# Nanobody variants against a BrnT family toxin

The target is a BrnT family toxin from Azospirillum.

Target sequence: MTHRWDPVKAALNLANHGVPFELAEVLFTGPVQEVTDIRRDYGEVRIQAYGRINGRLFQCVYTWRDDGRTRWIISFRKANKREERRYG

Starting nanobody, numbered sequentially along the chain: EVQLVESGGGLVQPGGSLTLSCAASGFTGIFDIMAWYRQAPGKKRELVAGIWPDGENFYMDSVKGRFTISRDNAKNSVYLQMNSLRAEDTAVYYCAAVAAGRDGYVYWGQGTLVTVSS

Here is the predicted structure of the unmutated complex.
């Protein structure tokens, strides 16, 4: 299993959300709850993964690439209060 | 002008210890995440550890149990205590800090060299 991403989006995500995309390697070593989000605008299946790193809940959005061998990271942020109640 | 300046690098034997420091100047407020990255010769820069303003932190697997990250919000400073150093820890270490605000911005330091050699 490999994690990859667009470097420009990773830099924007770090600046906007304070979360480096490299943290996906840590997130997906533990339990995650996944919600599939199919949107017509994207033309692809996007998955919202919720998992904890040192007790804090995060949301990582990705899509499968390379026949399910690669998670292509789209966004990564700390979960909000509603998400903590639902997935925490 | 916002500047991040790393210090504390040097030559150390395997199994030794170093403390890296990164101090910011010219910034009003408290940064969001502050993080350490490193770049070994011929390799891509890689994340080492990060710490948020509330003290929550994380470590990449290669340094877990050996490195400790901390920060002092009043000084806008971040630190990396490196213990049980190995040859593969040899790299230029960079600090990064995210300025919270309307549009987030990432500041980078110039780097400090850590050489682990017998």
């Amino acid at each position: 299993m490999t994690h990859r991403w667009d470097p420009v989006k990773a830099a924007l995500n770090l600046a906007n959300h304070g979360v480096p995309f490299e943290l996906a390697e840590v997130l997906f070593t533990g339990p995650v709850q996944e919600v599939t989000d199919i949107r017509r605008d994207y033309g692809e299946v996007r998955i919202q993964a919720y998992g904890r790193i040192n007790g804090r809940l995060f949301q990582c959005v990705y899509t499968w690439r390379d026949d399910g061998r690669t998670r292509w990271i789209i966004s990564f942020r700390k979960a909000n209060k509603r998400e903590e109640r639902r997935y925490g | 002008e916002v500047q991040l300046v790393e210090s504390g690098g040097g030559l150390v034997q395997p199994g030794g210890s170093l403390t890296l420091s990164c101090a910011a100047s010219g910034f009003t407020g408290i940064f969001d995440i502050m993080a350490w990255y490193r770049q070994a010769p011929g390799k891509k820069r890689e994340l080492v550890a990060g710490i948020w303003p509330d003290g929550e932190n994380f470590y990449m697997d290669s340094v877990k149990g050996r490195f400790t990250i901390s920060r002092d919000n009043a000084k806008n400073s971040v630190y990396l205590q490196m213990n049980s150093l190995r040859a593969e820890d040899t790299a230029v270490y960079y600090c990064a800090a995210v300025a919270a605000g309307r549009d987030g911005y990432v500041y980078w330091g110039q780097g400090t060299l850590v050489t682990v050699s017998s």

None of these nanobodies has been made or tested, so every structure and binding effect is a prediction.

## Trial 1: Ile33→Tyr

Ile33, in the binder's CDR1, rests against Gly18 and Pro20 in a target loop. What does Ile33→Tyr do?

Prediction: A large predicted gain, and the variant becomes the parent sequence for the next change. Tyr33 keeps both contacts and reaches target Leu14, while binder Gly101 gains backbone hydrogen bonds to target Ala15 and Asn16. The new shape may help CDR3 settle against the target.

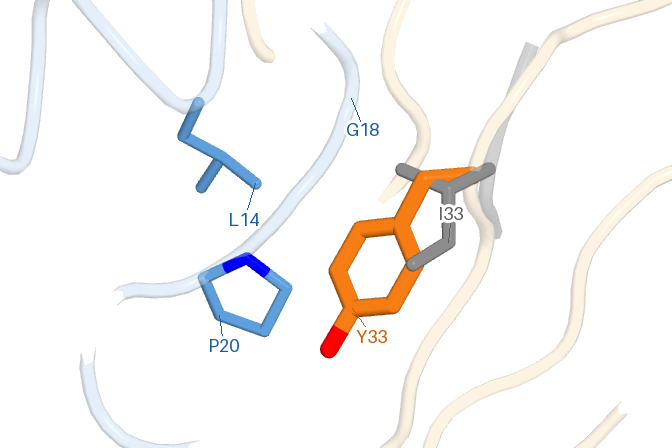
Ile33→Tyr, with the old side chain gray, the new one orange, and target Leu14, Gly18 and Pro20 blue. Only one of the repeated predictions is pictured each time, with dashes for its possible hydrogen bonds; the description keeps to bonds found in a majority of the models.

## Trial 2: Phe58→Lys

The binder's Phe58, in CDR2, lies on target Pro20 and Leu23. How does Phe58→Lys fare?

Prediction: Predicted affinity falls sharply, and no reliable binding pose emerges. A flexible, charged chain probably cannot replace a ring fitted to this nonpolar patch.

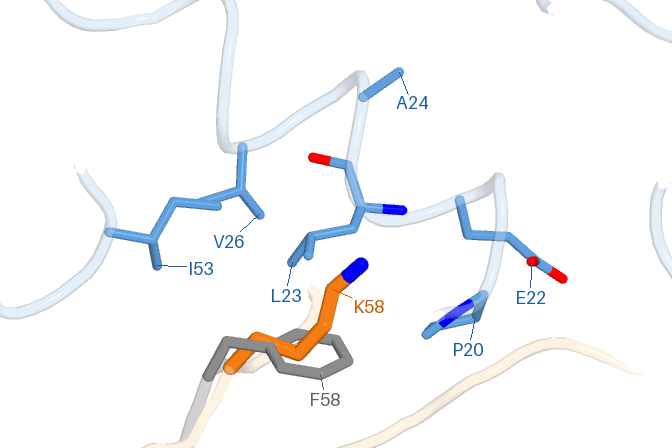
Phe58→Lys, overlaid on the parent's pose, with target Pro20, Leu23, Val26 and Ile53.

## Trial 3: Val106→Phe

In CDR3, Val106 meets Leu14 and Ala15 on a target helix. What follows from Val106→Phe?

Prediction: This is a much poorer predicted binder, with no dependable placement on the target. The ring is likely too bulky for the space beside the helix.

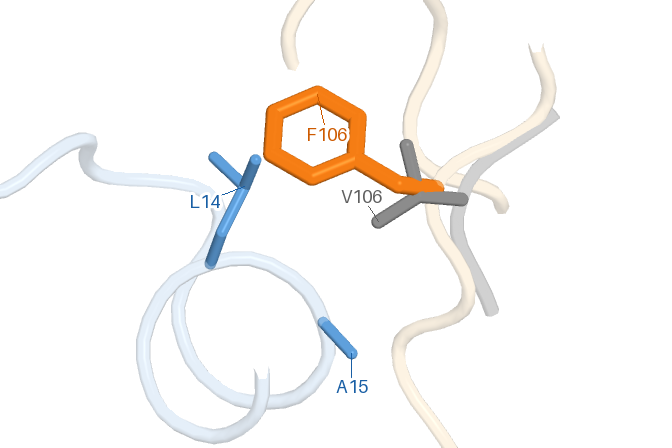
Val106→Phe, overlaid on the parent's pose, beside target Leu14 and Ala15.

## Trial 4: Pro53→Asp

Pro53 in CDR2 makes no consistent contact with the target. What is the effect of Pro53→Asp?

Prediction: The change is predicted to weaken binding. Asp53 finds no steady partner either, binder Asp32 loses its salt bridge to target Lys78, and binder Glu56 stops packing against target Arg56. Proline's rigidity may hold nearby residues in place.

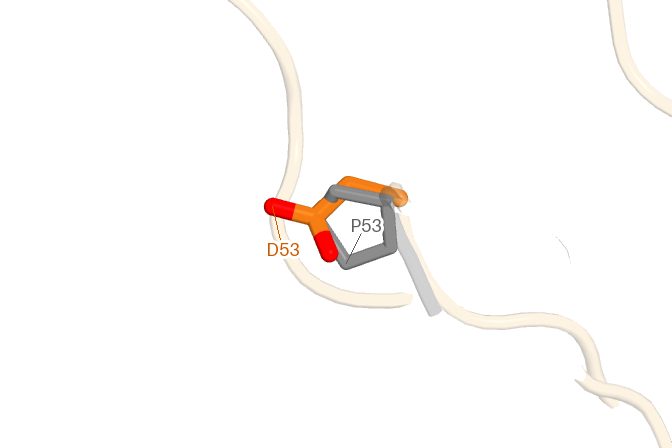
Pro53→Asp, with no target residue near enough to show.

## Trial 5: Gly104→Asn

Gly104 in CDR3 only grazes target Ala15 and Asn16. What happens when Gly104→Asn adds a polar side chain?

Prediction: A large predicted loss. The bound pose is uncertain, but the loop may depend on glycine's small size or backbone freedom.

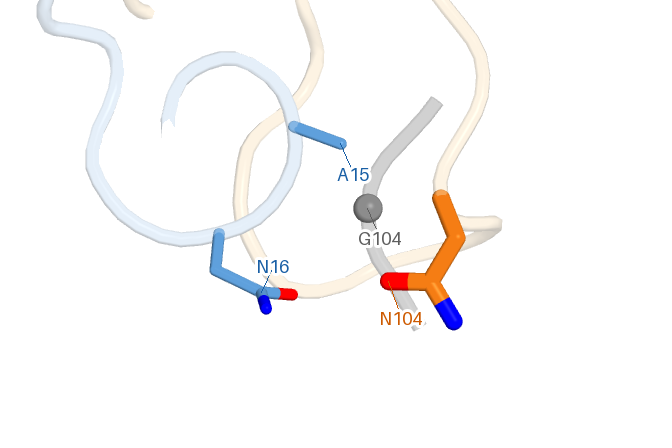
Gly104→Asn beside target Ala15 and Asn16.

## Trial 6: Tyr105→Trp

Next along CDR3, Tyr105 brushes target Ala15. How does Tyr105→Trp compare?

Prediction: Predicted affinity drops steeply, and no convincing complex forms. So light a contact does not explain the loss, though the larger ring might disturb the loop's shape.

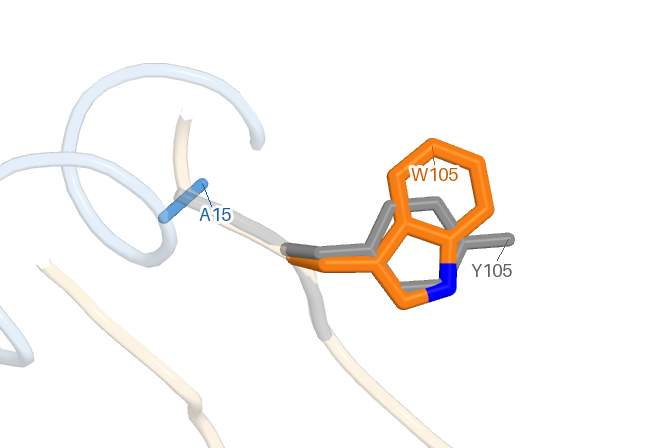
Tyr105→Trp near target Ala15.

## Trial 7: Tyr33→His

The binder's Tyr33 covers target Leu14, Gly18 and Pro20. What comes of a different ring, with Tyr33→His?

Prediction: The variant is a far poorer predicted binder and cannot be placed with confidence. Histidine may be too polar for this surface.

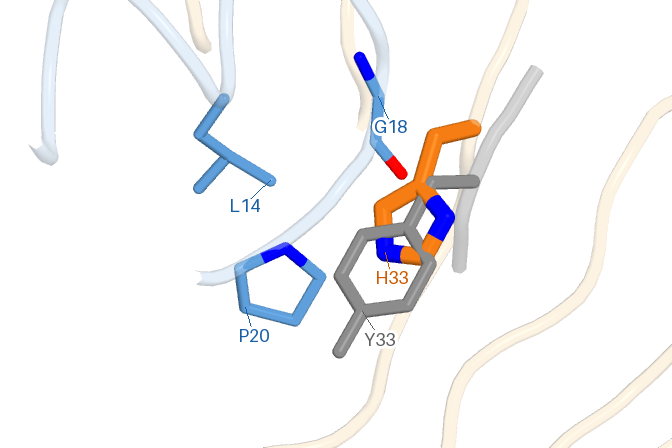
Tyr33→His with target Leu14, Gly18 and Pro20.

## Trial 8: Tyr33→Val

The parent sequence still has Tyr33 against target Leu14, Gly18 and Pro20. What about a small nonpolar side chain, with Tyr33→Val?

Prediction: Binding is predicted to weaken greatly. Val33 reaches only Gly18, and binder Gly101 loses its hydrogen bonds to target Ala15 and Asn16. Valine is short and, like the starting isoleucine, branches next to the backbone, a shape that may support CDR3 poorly.

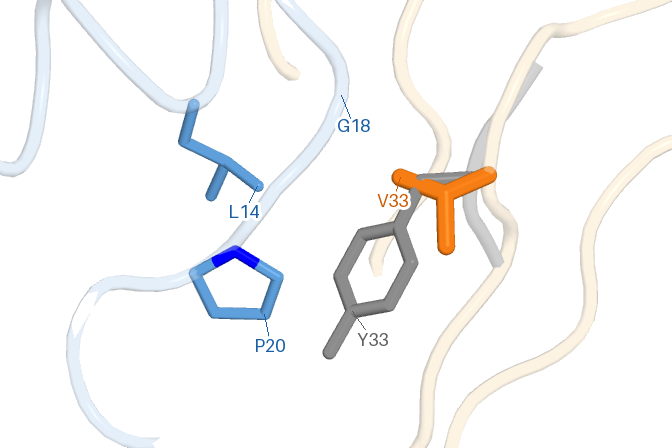
Tyr33→Val facing target Leu14, Gly18 and Pro20.

## Trial 9: Phe58→Trp

Back in CDR2, Phe58 sits on target Pro20 and Leu23. What does Phe58→Trp bring?

Prediction: A large predicted loss, without a trustworthy pose. Since lysine also fares badly, the site probably selects for both nonpolar character and size.

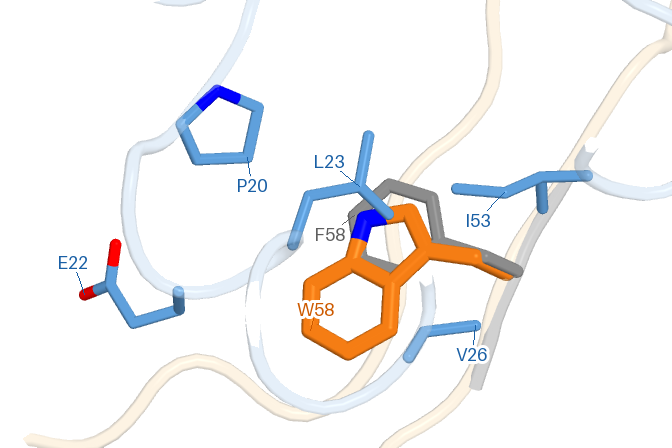
Phe58→Trp, overlaid on the parent's pose, with target Pro20, Leu23, Val26 and Ile53.

## Trial 10: Tyr33→Leu

Consider again the binder's Tyr33, on target Leu14, Gly18 and Pro20. Where does Tyr33→Leu lead?

Prediction: Predicted affinity rises, and Leu33 enters the parent sequence. It touches Gly18 and Pro20, and binder Met60 picks up target Val26. Reaching Leu14 from here is evidently dispensable. What leucine and tyrosine share, and what may matter, is ample nonpolar surface without a branch next to the backbone.

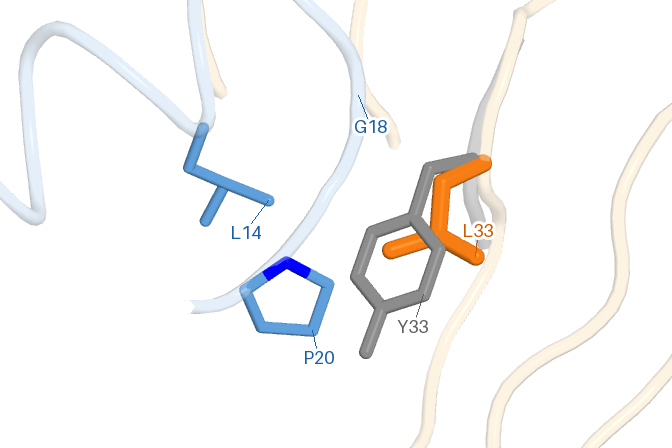
Tyr33→Leu beside target Leu14, Gly18 and Pro20.

## Trial 11: Gly104→Tyr

The binder's Gly104 lightly touches target Ala15 and Asn16. What if Gly104→Tyr puts a ring there?

Prediction: The result is a much poorer predicted binder. Tyr104 does press against both residues, but binder Gly101 loses its backbone hydrogen bond to Asn16. As with asparagine, a side chain here may distort CDR3.

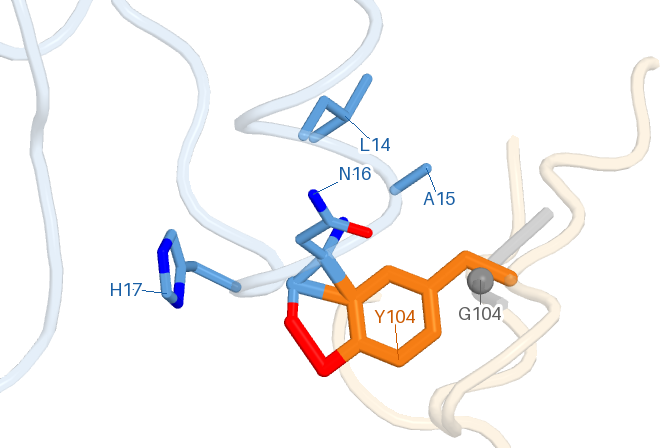
Gly104→Tyr with target Leu14, Ala15, Asn16 and His17.

## Trial 12: Gly101→Thr

Gly101 in CDR3 forms a backbone-to-backbone hydrogen bond with target Asn16. How does binding respond to Gly101→Thr?

Prediction: Predicted affinity falls. Thr101 has no steady contact with the target, perhaps because its branched side chain favors another loop conformation, and nothing replaces the bond.

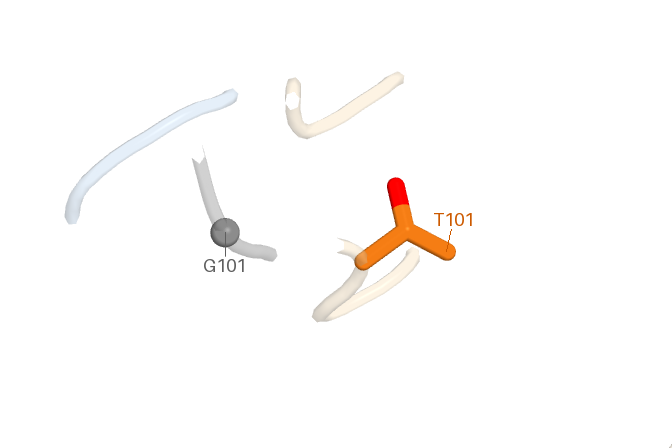
Gly101→Thr, with the parent overlaid on the new pose and no target residue close enough to draw.

## Trial 13: Val98→Ala

Val98, early in CDR3, leans on target Leu14 and Ala15. What does trimming it with Val98→Ala do?

Prediction: It is predicted to weaken binding greatly. Ala98 only skims target Leu14 and Gly18, probably leaving a gap against the helix.

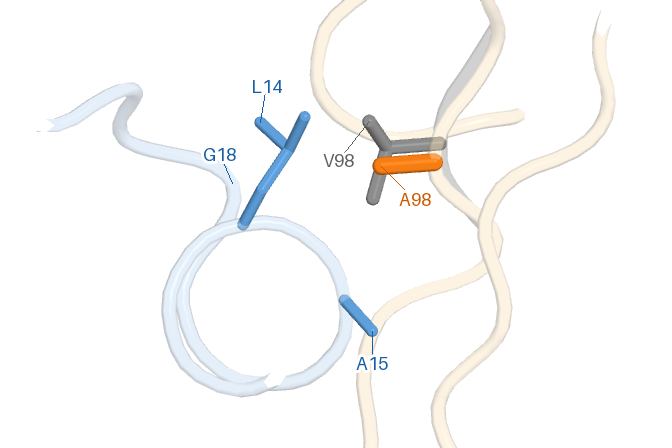
Val98→Ala with target Leu14, Ala15 and Gly18.

## Trial 14: Val106→Ala

The binder's Val106 also contacts target Leu14 and Ala15. What does the same trim, Val106→Ala, do here?

Prediction: Predicted affinity is about unchanged, and the parent sequence keeps valine. Ala106 makes only faint contact with those residues, so this position seems to contribute little through packing, despite its intolerance of phenylalanine.

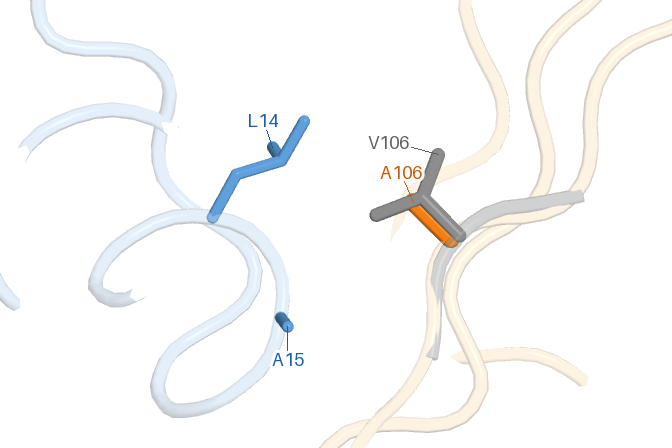
Val106→Ala beside target Leu14 and Ala15.

## Trial 15: Val98→Leu

Return to the binder's Val98, against target Leu14 and Ala15. How does lengthening it with Val98→Leu turn out?

Prediction: A predicted loss. Leu98 keeps only Leu14. Binder Glu56 gains a salt bridge to target Lys78 as binder Asp32 loses its own, and binder Leu33 and Trp52 lose their packing on target Gly18 and Leu23, respectively. The extra length appears to shift the wider interface.

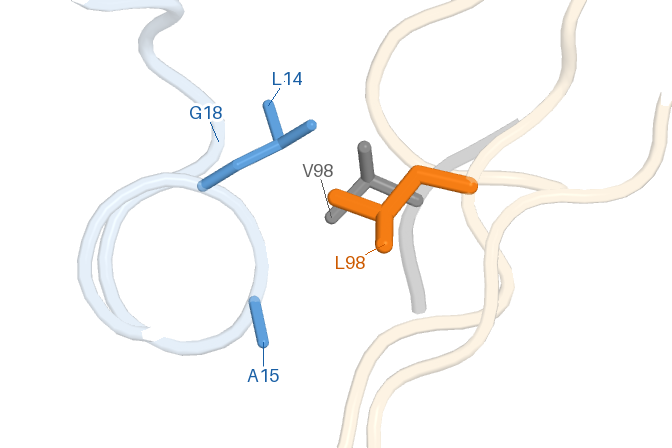
Val98→Leu near target Leu14, Ala15 and Gly18.

## Trial 16: Val98→Glu

With binder Val98 still on target Leu14 and Ala15, what follows from Val98→Glu?

Prediction: Predicted affinity falls steeply, and the pose becomes unreliable. Burying a charge against nonpolar residues is probably costly. Together, the variants suggest a hydrophobic site of about valine's size.

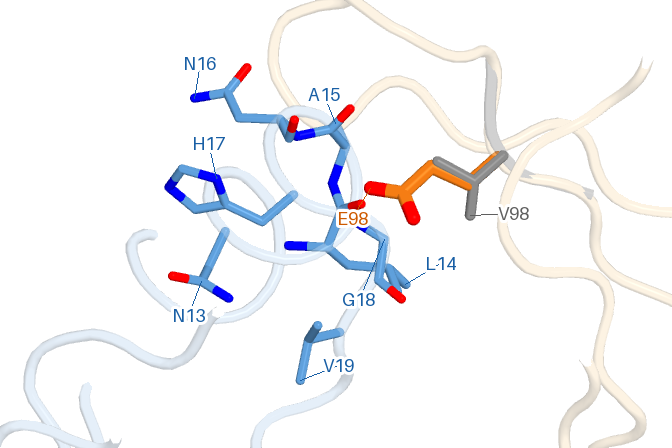
Val98→Glu, overlaid on the parent's pose, with target residues Asn13 through Val19.

## Trial 17: Glu56→Leu

The binder's Glu56, in CDR2, lies along target Arg56 and forms a salt bridge with it. What happens with Glu56→Leu?

Prediction: This is a better predicted binder, and it becomes the parent sequence. Leu56 gives up the salt bridge and nestles against target Asn54, Arg56 and Phe58. Broader packing may outweigh a charge pair that competes with water, particularly as binder Asp54 still pairs with the arginine.

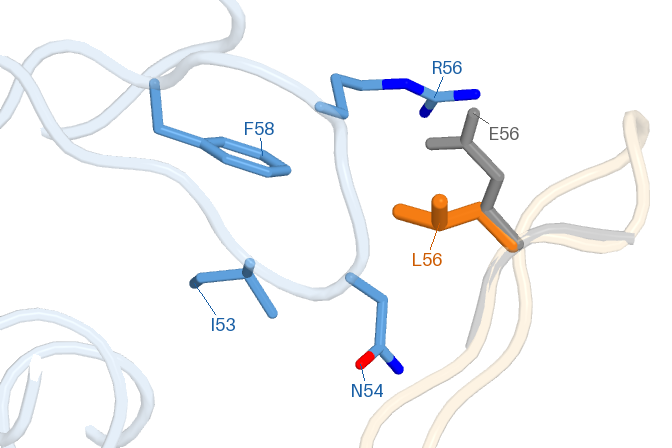
Glu56→Leu with target Ile53, Asn54, Arg56 and Phe58.

## Trial 18: Asn57→Lys

Asn57 in CDR2 hydrogen-bonds through its backbone to target Asn54. What is the effect of Asn57→Lys?

Prediction: There is no clear predicted gain or loss, so Asn57 stays. Lys57 makes the same backbone bond, which probably explains why the swap matters little.

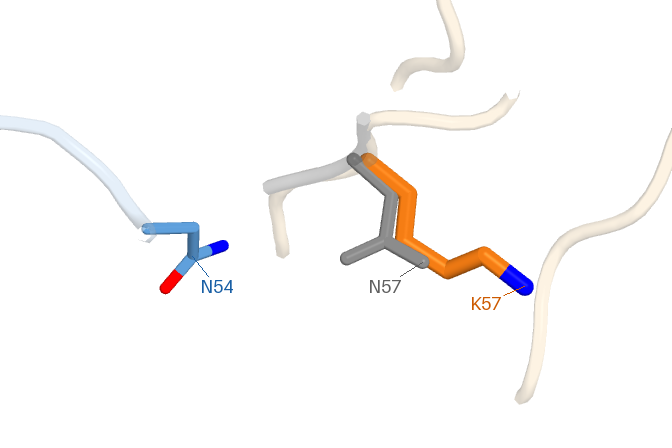
Asn57→Lys beside target Asn54.

## Trial 19: Gly101→Ser

The backbone of binder Gly101 bonds to that of target Asn16. How does Gly101→Ser fare?

Prediction: Predicted binding holds about level, and the parent sequence retains glycine. Ser101 only brushes target Ala15 and Asn16, but binder Gly104 gains a backbone hydrogen bond to Asn16. That replacement, not seen with threonine, may offset the lost bond.

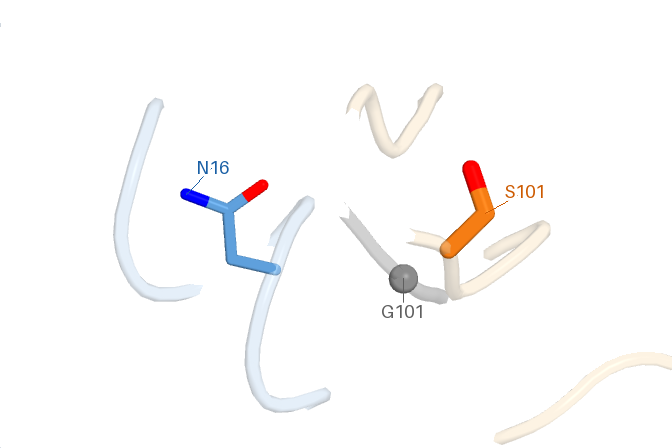
Gly101→Ser near target Asn16.

## What this target wants from a binder

The best design comes from trial 17. It carries Ile33→Leu, by way of tyrosine, and Glu56→Leu, and is a far better predicted binder than the start, with a confidently modelled interface.

Final sequence: EVQLVESGGGLVQPGGSLTLSCAASGFTGIFDLMAWYRQAPGKKRELVAGIWPDGLNFYMDSVKGRFTISRDNAKNSVYLQMNSLRAEDTAVYYCAAVAAGRDGYVYWGQGTLVTVSS

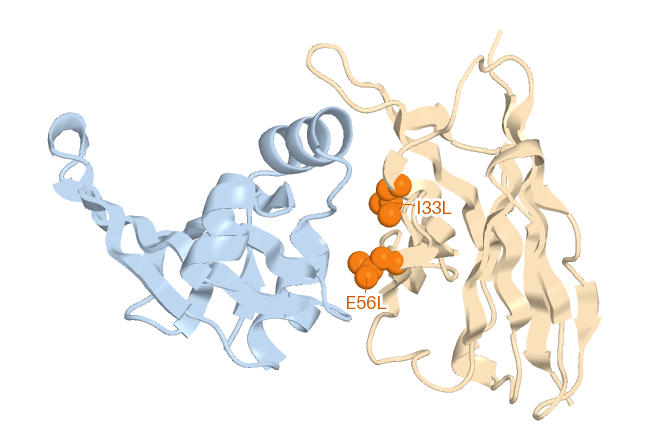
The final complex, with the target pale blue, the binder pale orange, and side chains that differ from the start as orange spheres.

The predictions favor closely fitted nonpolar side chains along the target's stretch from Leu14 to Leu23. Binder position 33 does best with leucine on Gly18 and Pro20, followed by tyrosine. Position 58 favors phenylalanine on Pro20 and Leu23, and position 98 valine on Leu14 and Ala15. Beside target Arg56 and Phe58, binder position 56 favors leucine over glutamate.

Polar contacts surround this packing in the model: binder Asp32 pairs with target Lys78 and binder Asp54 with target Arg56, while the backbones of binder Asn57 and Gly101 bond to target Asn54 and Asn16. Binder Trp52 bonds to the backbone of target Gly18 and lies against target Leu23, Phe58 and Lys78, and framework Leu47 and Met60 add packing. No trial varies these three or the two aspartates, so their preferences remain open.

The predictions tolerate Lys57, Ser101 or Ala106 in the binder, each taken singly. They disfavor the tested replacements of Pro53, Gly104 and Tyr105, although these residues hardly touch the target. They also argue against isoleucine, valine or histidine at binder position 33, threonine at 101, added bulk at 58, 98 or 106, a smaller side chain at 98, and charge at 58 or 98.